The nanobody covers a mixed surface on a Streptomyces SUKH-4 immunity protein: a helix bearing aromatic and acidic side chains, the C-terminal tail that follows it, and neighbouring loops that contribute a phenylalanine and an arginine.

Target: MAVENGESELIVPDGFFAYRALDAAERVSTETGRSLIRFGVIGRATSVFWDEGSGVVLSGLDSDQVTVVNASIGQFRDCVTRLADLMPFYSEDSDHEEWEAAARRVQEVICEVDAEAYREGAFWYEFRWDVSMGDAAGVVDE

Starting nanobody: QVQLVESGGGLVQVGGSLRLSCVVSGSSFSKADVGWYRQAPGKRREMVADIFSNGNTEYAGSVKGRFTISRDNAKKTSYLQMNNVKPEDTGVYYCRLERFFAYWGQGTQVTVSS

Predicted structure:
Amino acid sequence: MAVENGESELIVPDGFFAYRALDAAERVSTETGRSLIRFGVIGRATSVFWDEGSGVVLSGLDSDQVTVVNASIGQFRDCVTRLADLMPFYSEDSDHEEWEAAARRVQEVICEVDAEAYREGAFWYEFRWDVSMGDAAGVVDE
Amino acid sequence: QVQLVESGGGLVQVGGSLRLSCVVSGSSFSKADVGWYRQAPGKRREMVADIFSNGNTEYAGSVKGRFTISRDNAKKTSYLQMNNVKPEDTGVYYCRLERFFAYWGQGTQVTVSS
Repeated sequence: MAVENGESELIVPDGFFAYRALDAAERVSTETGRSLIRFGVIGRATSVFWDEGSGVVLSGLDSDQVTVVNASIGQFRDCVTRLADLMPFYSEDSDHEEWEAAARRVQEVICEVDAEAYREGAFWYEFRWDVSMGDAAGVVDE
Repeated sequence: QVQLVESGGGLVQVGGSLRLSCVVSGSSFSKADVGWYRQAPGKRREMVADIFSNGNTEYAGSVKGRFTISRDNAKKTSYLQMNNVKPEDTGVYYCRLERFFAYWGQGTQVTVSS
């Protein structure tokens, strides 16, 4: 079944970090036969997928080499929405204690929404890490 | 805090070569994408080349075959090798680092003379 970007299930807010929703979601088949729906991108080349079979949200530069973001699309949407409500996390004048405080709030949100999503090396763990390093004062205009 | 410092710019003759460097501090460089952009006077900043965290690259059509982007994750550095330069390559070259958020360097001037 074709999935269109206008379906409410795949509508996820964008604009607060490098995630952007695609105008039109596209079905992608992997070499292993998984059916993924590509509905977003992060930065210039990282895709965000929804696995129709499992309901899981995945990301990666290559549809055959992906990692789990959230257990469901609803949880991904909730993480994005609640984190957007925390913006701005800090400013360019903020110090490392303010960075760490923001990162802690980020982690709390992720863990409340999808506790298993927050694992060392996983998507939201790396997001929290970047926030703790002061990176969230950067530009989000592309 | 993240800082990007470009270097290696300068004057180069048409058909010549120049190598730009972008040194990054204060971030997880190896997991971020690096881009090189350029801006000529009176024009919009344009993408020149990207190198992604997995090592894959993309190039603007105007530089493909002449420029090569690379990265050294141990040194947190990206390079742009500019060969067979043309007058239209003149401009300020900026490094851009992005994972979840984006940062820009201050730029380095490249001037191609005949």

All structures and binding outcomes here are computed predictions, not measurements. Residues are numbered sequentially along each chain, without an antibody scheme. Each design is made from the best design so far and compared with it.

## Design 1: F101→L

F101→L, in CDR3, is predicted to weaken binding severely. The phenylalanine lies against target F17, F127, D135 and A136, and with leucine the nanobody cannot be placed reliably. Hydrophobicity alone seems insufficient for this partly aromatic site.

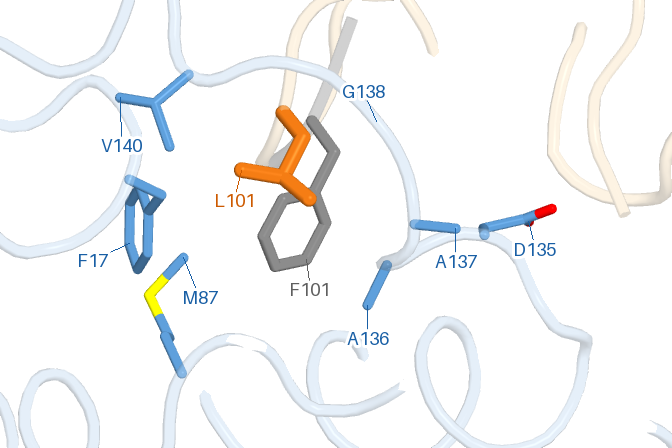
F101→L, with the old side chain gray, the new one orange and target residues, including F17, D135 and A136, blue. The close-ups each come from a single predicted structure, whose polar contacts are dashed; the text counts only contacts that most of the models share.

## Design 2: R96→Y/F100→V

The CDR3 pair R96→Y/F100→V ranks far lower. Binder R96 only grazes target R44, whereas F100 nestles among target F17, F123, E126, F127 and D130 and forms a backbone hydrogen bond with A18. No dependable complex emerges. Losing the ring is the likelier cause, though the changes are not separated.

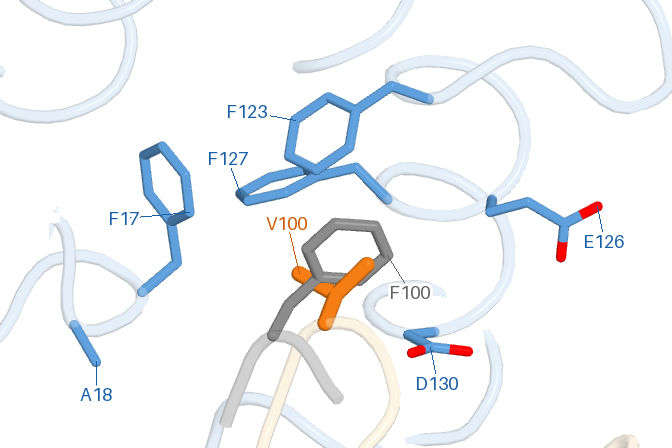
F100→V among target F17, F123 and F127.

## Design 3: R99→K/F100→R

With R99→K/F100→R, predicted affinity decreases sharply. In CDR3, R99 forms salt bridges with target E126 and D130 and a hydrogen bond to the E126 backbone. Lysine keeps that charge, while arginine at 100 brings another to a largely aromatic site. Either could explain why the docking becomes uncertain.

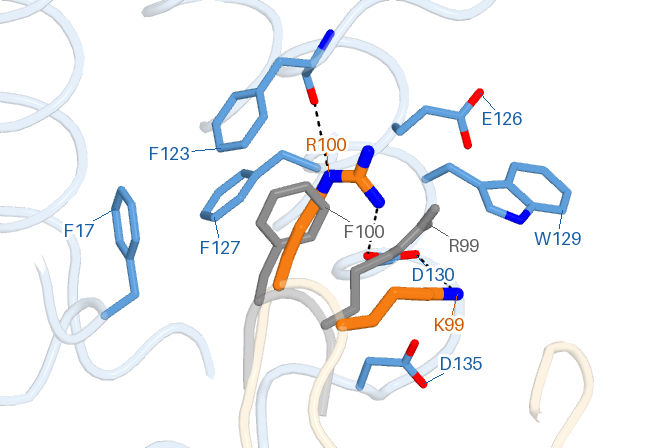
R99→K/F100→R near target F123, E126, F127 and D130.

## Design 4: R99→T

R99→T alone is predicted to impair binding greatly, leaving no trustworthy arrangement to inspect. Threonine is short and neutral, so it presumably cannot replace arginine's pairing with the acidic target helix. The starting nanobody remains the best design so far.

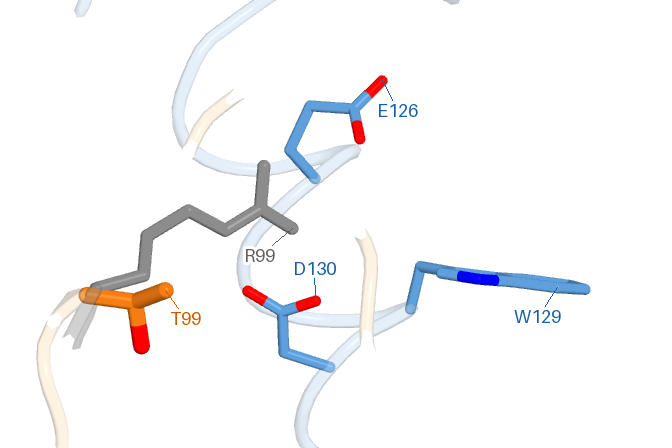
R99→T beside target E126, W129 and D130.

## Design 5: G26→Y/E58→D

G26→Y/E58→D is predicted to improve binding. In CDR1, glycine only brushes target M133 and D135, but tyrosine rests against D130 and D135 and hydrogen-bonds to D130, which loses its salt bridge to binder R99. In CDR2, the shorter acid gives up a marginal contact with target R44. The tyrosine plausibly supplies the gain, although the changes come together. Both are carried forward.

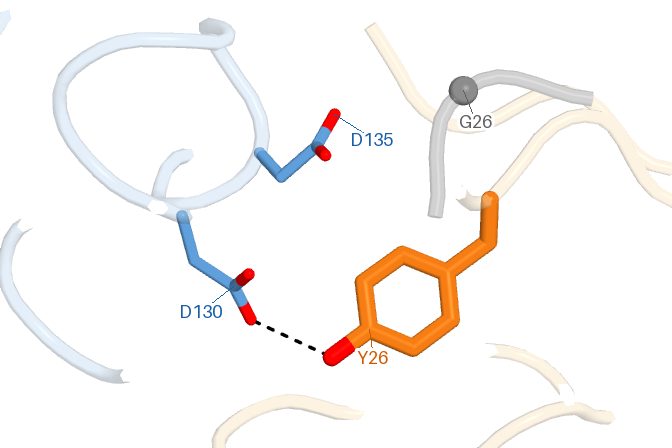
G26→Y beside target D130 and D135, with the old binder laid onto the new pose.

## Design 6: F100→L

Predicted affinity falls steeply with F100→L, and the complex is no longer modelled with confidence. This change isolates position 100. Leucine is hydrophobic but lacks the broad, flat ring that target F17, F123 and F127 appear to need.

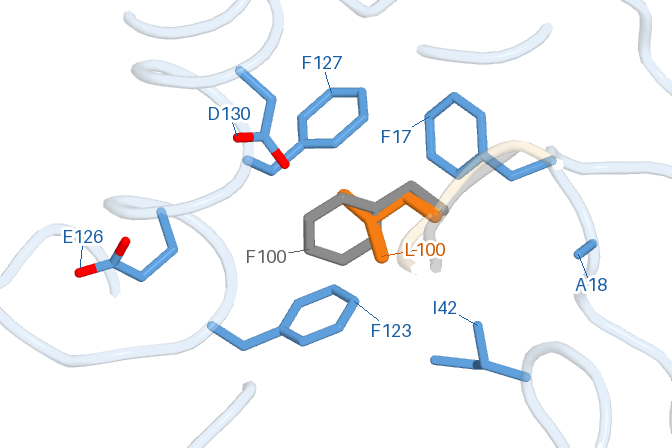
F100→L among target F17, F123 and F127.

## Design 7: R96→W/A102→I

R96→W/A102→I, both in CDR3, ranks lower. Tryptophan leans on target R44 and removes a close pairing of positive charges, but sacrifices the salt bridge R96 now makes with target D141. Position 102 loses its backbone hydrogen bond to target V139, and binder F101 and Y103 let go of target G138. A looser hold on the tail may be the cost, from either change.

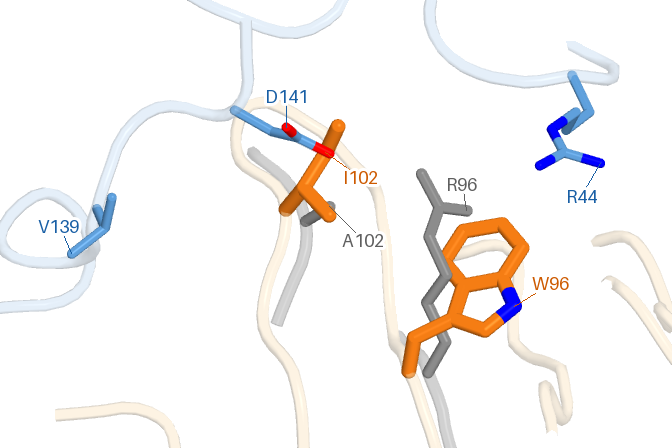
R96→W/A102→I with target R44, V139 and D141.

## Design 8: Y26→G/K31→R

In CDR1, Y26→G/K31→R is predicted to weaken binding. Arginine preserves lysine's salt bridge to target E126, while glycine surrenders the tyrosine's hold on target D130 and D135. Binder R99 regains its bridge to D130, apparently without making up for the missing ring.

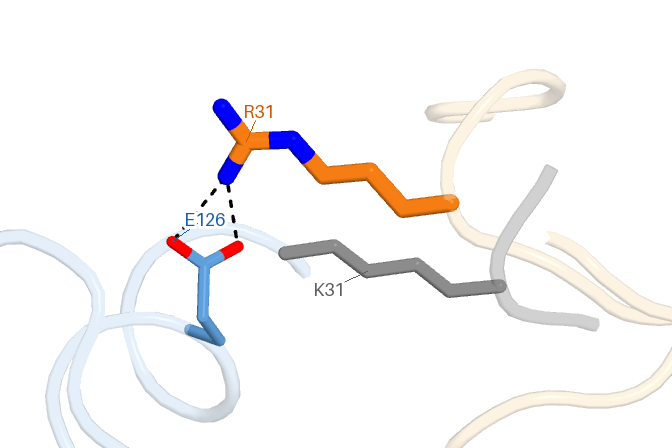
K31→R beside target E126.

## Design 9: Y103→N

Y103→N, at the end of CDR3, leaves predicted affinity about the same and is not kept. Asparagine retains the hydrogen bond to the target D135 backbone but loses A137 and G138, and the backbone bond to target V139 also goes. Binder F101 picks up target F89, D130 and V131, which may compensate.

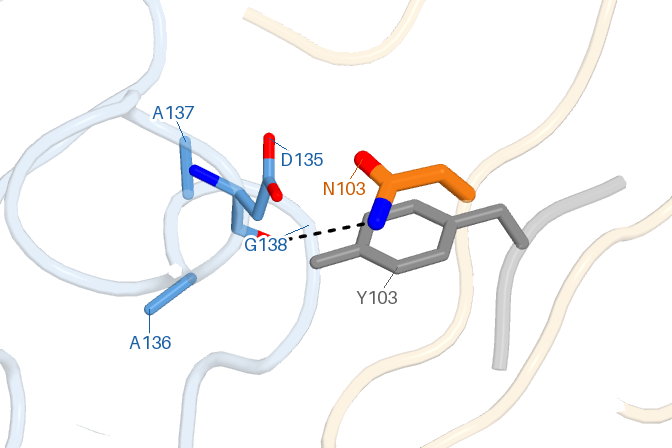
Y103→N along target D135, A136, A137 and G138.

## Design 10: D58→E

The CDR2 reversion D58→E ranks about level, so aspartate stays. The longer glutamate reaches target R44 to form a salt bridge, without evident benefit. This points to Y26 as the source of the gain in design 5.

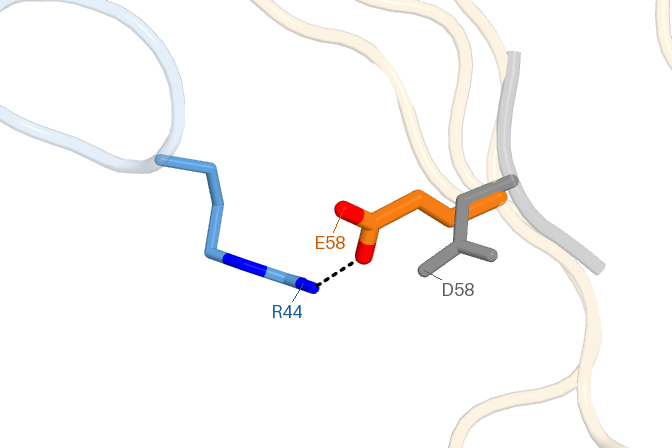
D58→E beside target R44.

## Design 11: S27→F

S27→F, in CDR1, is predicted to impair binding. Serine scarcely reaches target W129, while phenylalanine sits against both W129 and E126. Elsewhere, however, CDR3 loses contacts with target G138, V139 and D141. The added bulk may shift the nanobody away from the tail.

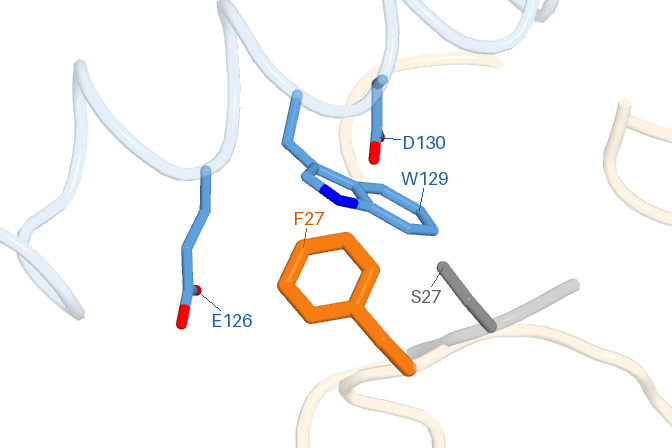
S27→F near target E126, W129 and D130.

## Design 12: A102→P

Predicted affinity decreases with A102→P. Alanine's backbone hydrogen bond to target V139 disappears, and proline only skims target G15, G138 and V139. Proline has no amide hydrogen to donate and restricts the backbone, which probably makes it a poor partner for this pairing.

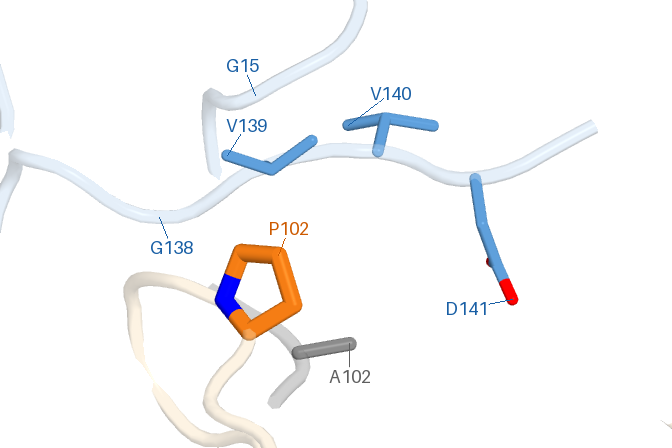
A102→P near target G15, G138 and V139.

## Design 13: D33→T/N56→V

D33→T/N56→V is predicted to strengthen binding, and both changes are kept. In CDR1, D33 hydrogen-bonds to the backbone of target R44. Threonine merely brushes target A45, and binder E98 takes over bonding to that backbone. Position 56, in CDR2, has no persistent contact before or after. The contacts do not clearly explain the gain.

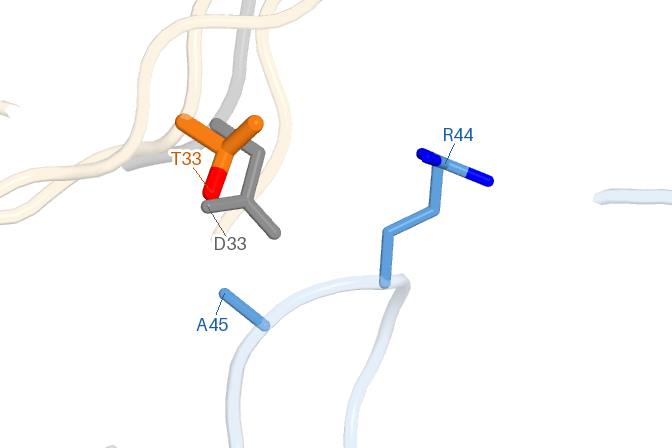
D33→T beside target R44 and A45.

## Design 14: N54→Y/F100→I

N54→Y/F100→I ranks much lower, with no reliable placement of the nanobody. N54, in CDR2, touches target L61, and the effect of tyrosine there cannot be separated out. Losing the F100 ring is probably enough, given the result with leucine.

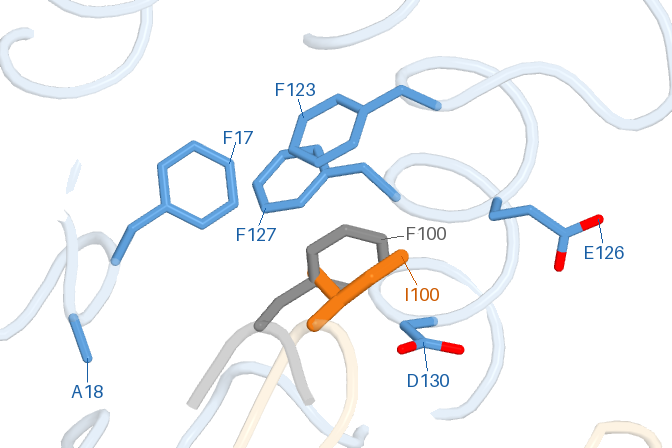
F100→I among target F17, F123 and F127.

## Design 15: A102→I

With A102→I alone, predicted affinity increases, and the change is carried forward. Isoleucine keeps the backbone bond to target V139 and adds side-chain contact with A18, V139 and D141, apparently filling space that alanine leaves open. This casts suspicion on W96 in design 7, although positions 33 and 56 have also changed since then.

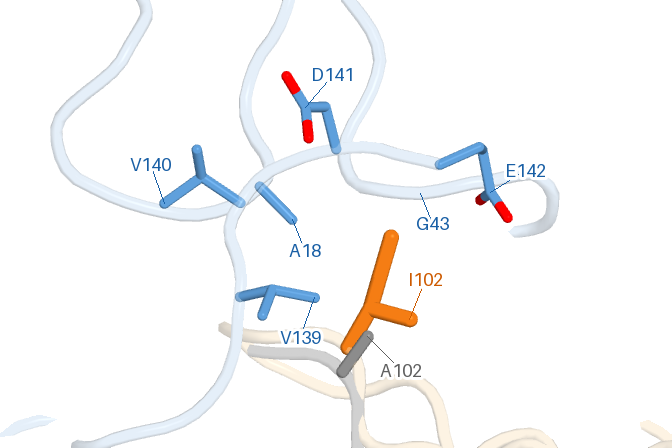
A102→I among target A18, V139 and D141.

## Design 16: Y26→G/I102→V

Y26→G/I102→V is predicted to weaken binding substantially. Glycine abandons target D130 and D135. Valine still touches target V139 and bonds to its backbone, but no longer reaches A18 or D141. Both losses probably contribute, in unknown shares.

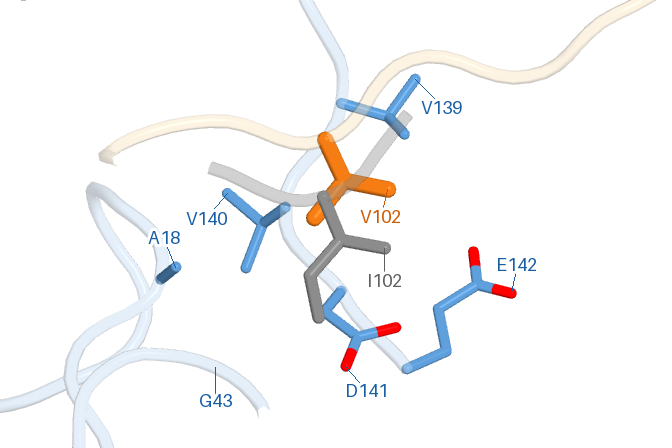
I102→V among target A18, V139 and D141.

## Design 17: F101→W

Predicted binding is essentially unchanged by F101→W, and phenylalanine stays. Tryptophan keeps target F17, F127, A136 and G138, trades M87 and V140 for F89, and hydrogen-bonds to the F16 backbone. Set beside the leucine result, this suggests that the site needs an aromatic ring but can accommodate a larger one.

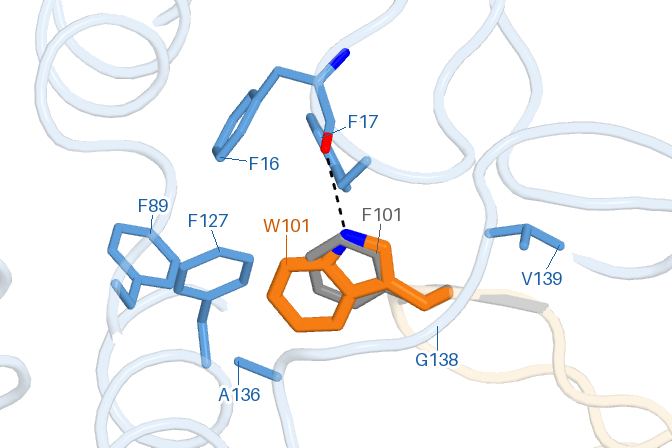
F101→W among target F16, F17, F89 and F127.

## Design 18: S53→Y/R96→N

S53→Y/R96→N ranks lower. Both original residues make only glancing contacts, whereas the CDR2 tyrosine lies against target L61 and the CDR3 asparagine hydrogen-bonds to target R44. That arginine also gains a salt bridge with binder E98 and loses the one with D58. The contacts offer no clear reason for the decline.

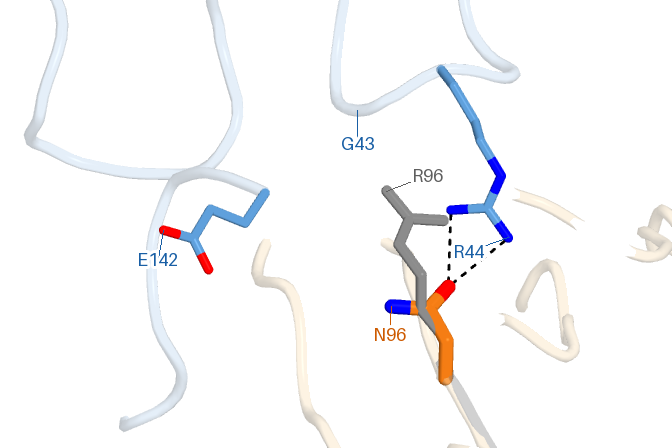
R96→N near target G43, R44 and E142.

## The final design

Design 15 is the best overall and ranks far above the start, carrying G26→Y/D33→T/N56→V/E58→D/A102→I.

Final nanobody: QVQLVESGGGLVQVGGSLRLSCVVSYSSFSKATVGWYRQAPGKRREMVADIFSNGVTDYAGSVKGRFTISRDNAKKTSYLQMNNVKPEDTGVYYCRLERFFIYWGQGTQVTVSS

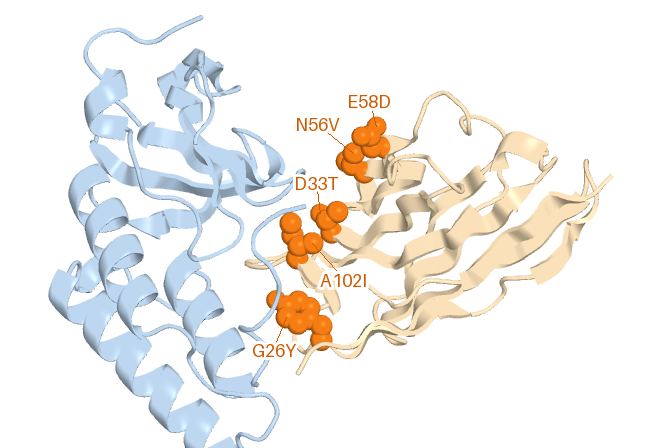
The final complex, with the target pale blue, the binder pale orange and side chains that differ from the start as orange spheres.

## What this target wants

The predictions favor an aromatic core in CDR3: phenylalanine at 100, against target F123 and F127, and phenylalanine or tryptophan at 101, against target F17, F127 and the tail. Beside that core they favor arginine at 99, which joins binder K31 in pairing with target E126.

Modelled affinity benefits from extending this core with tyrosine at 26, reaching target D130 and D135, and isoleucine at 102, which adds nonpolar contact while preserving the backbone bond to target V139. Binder T33 and V56 are favored as a pair, for unclear reasons. Position 58 accepts either acid, and 103 tolerates asparagine.

The predictions argue against aliphatic replacements at 100 or 101, a short neutral residue at 99, proline at 102 and phenylalanine at 27. Neither design that replaces binder R96 is favored, though each includes another change. A new local contact is no guarantee of better predicted binding, so check what it costs elsewhere, especially along the target's tail.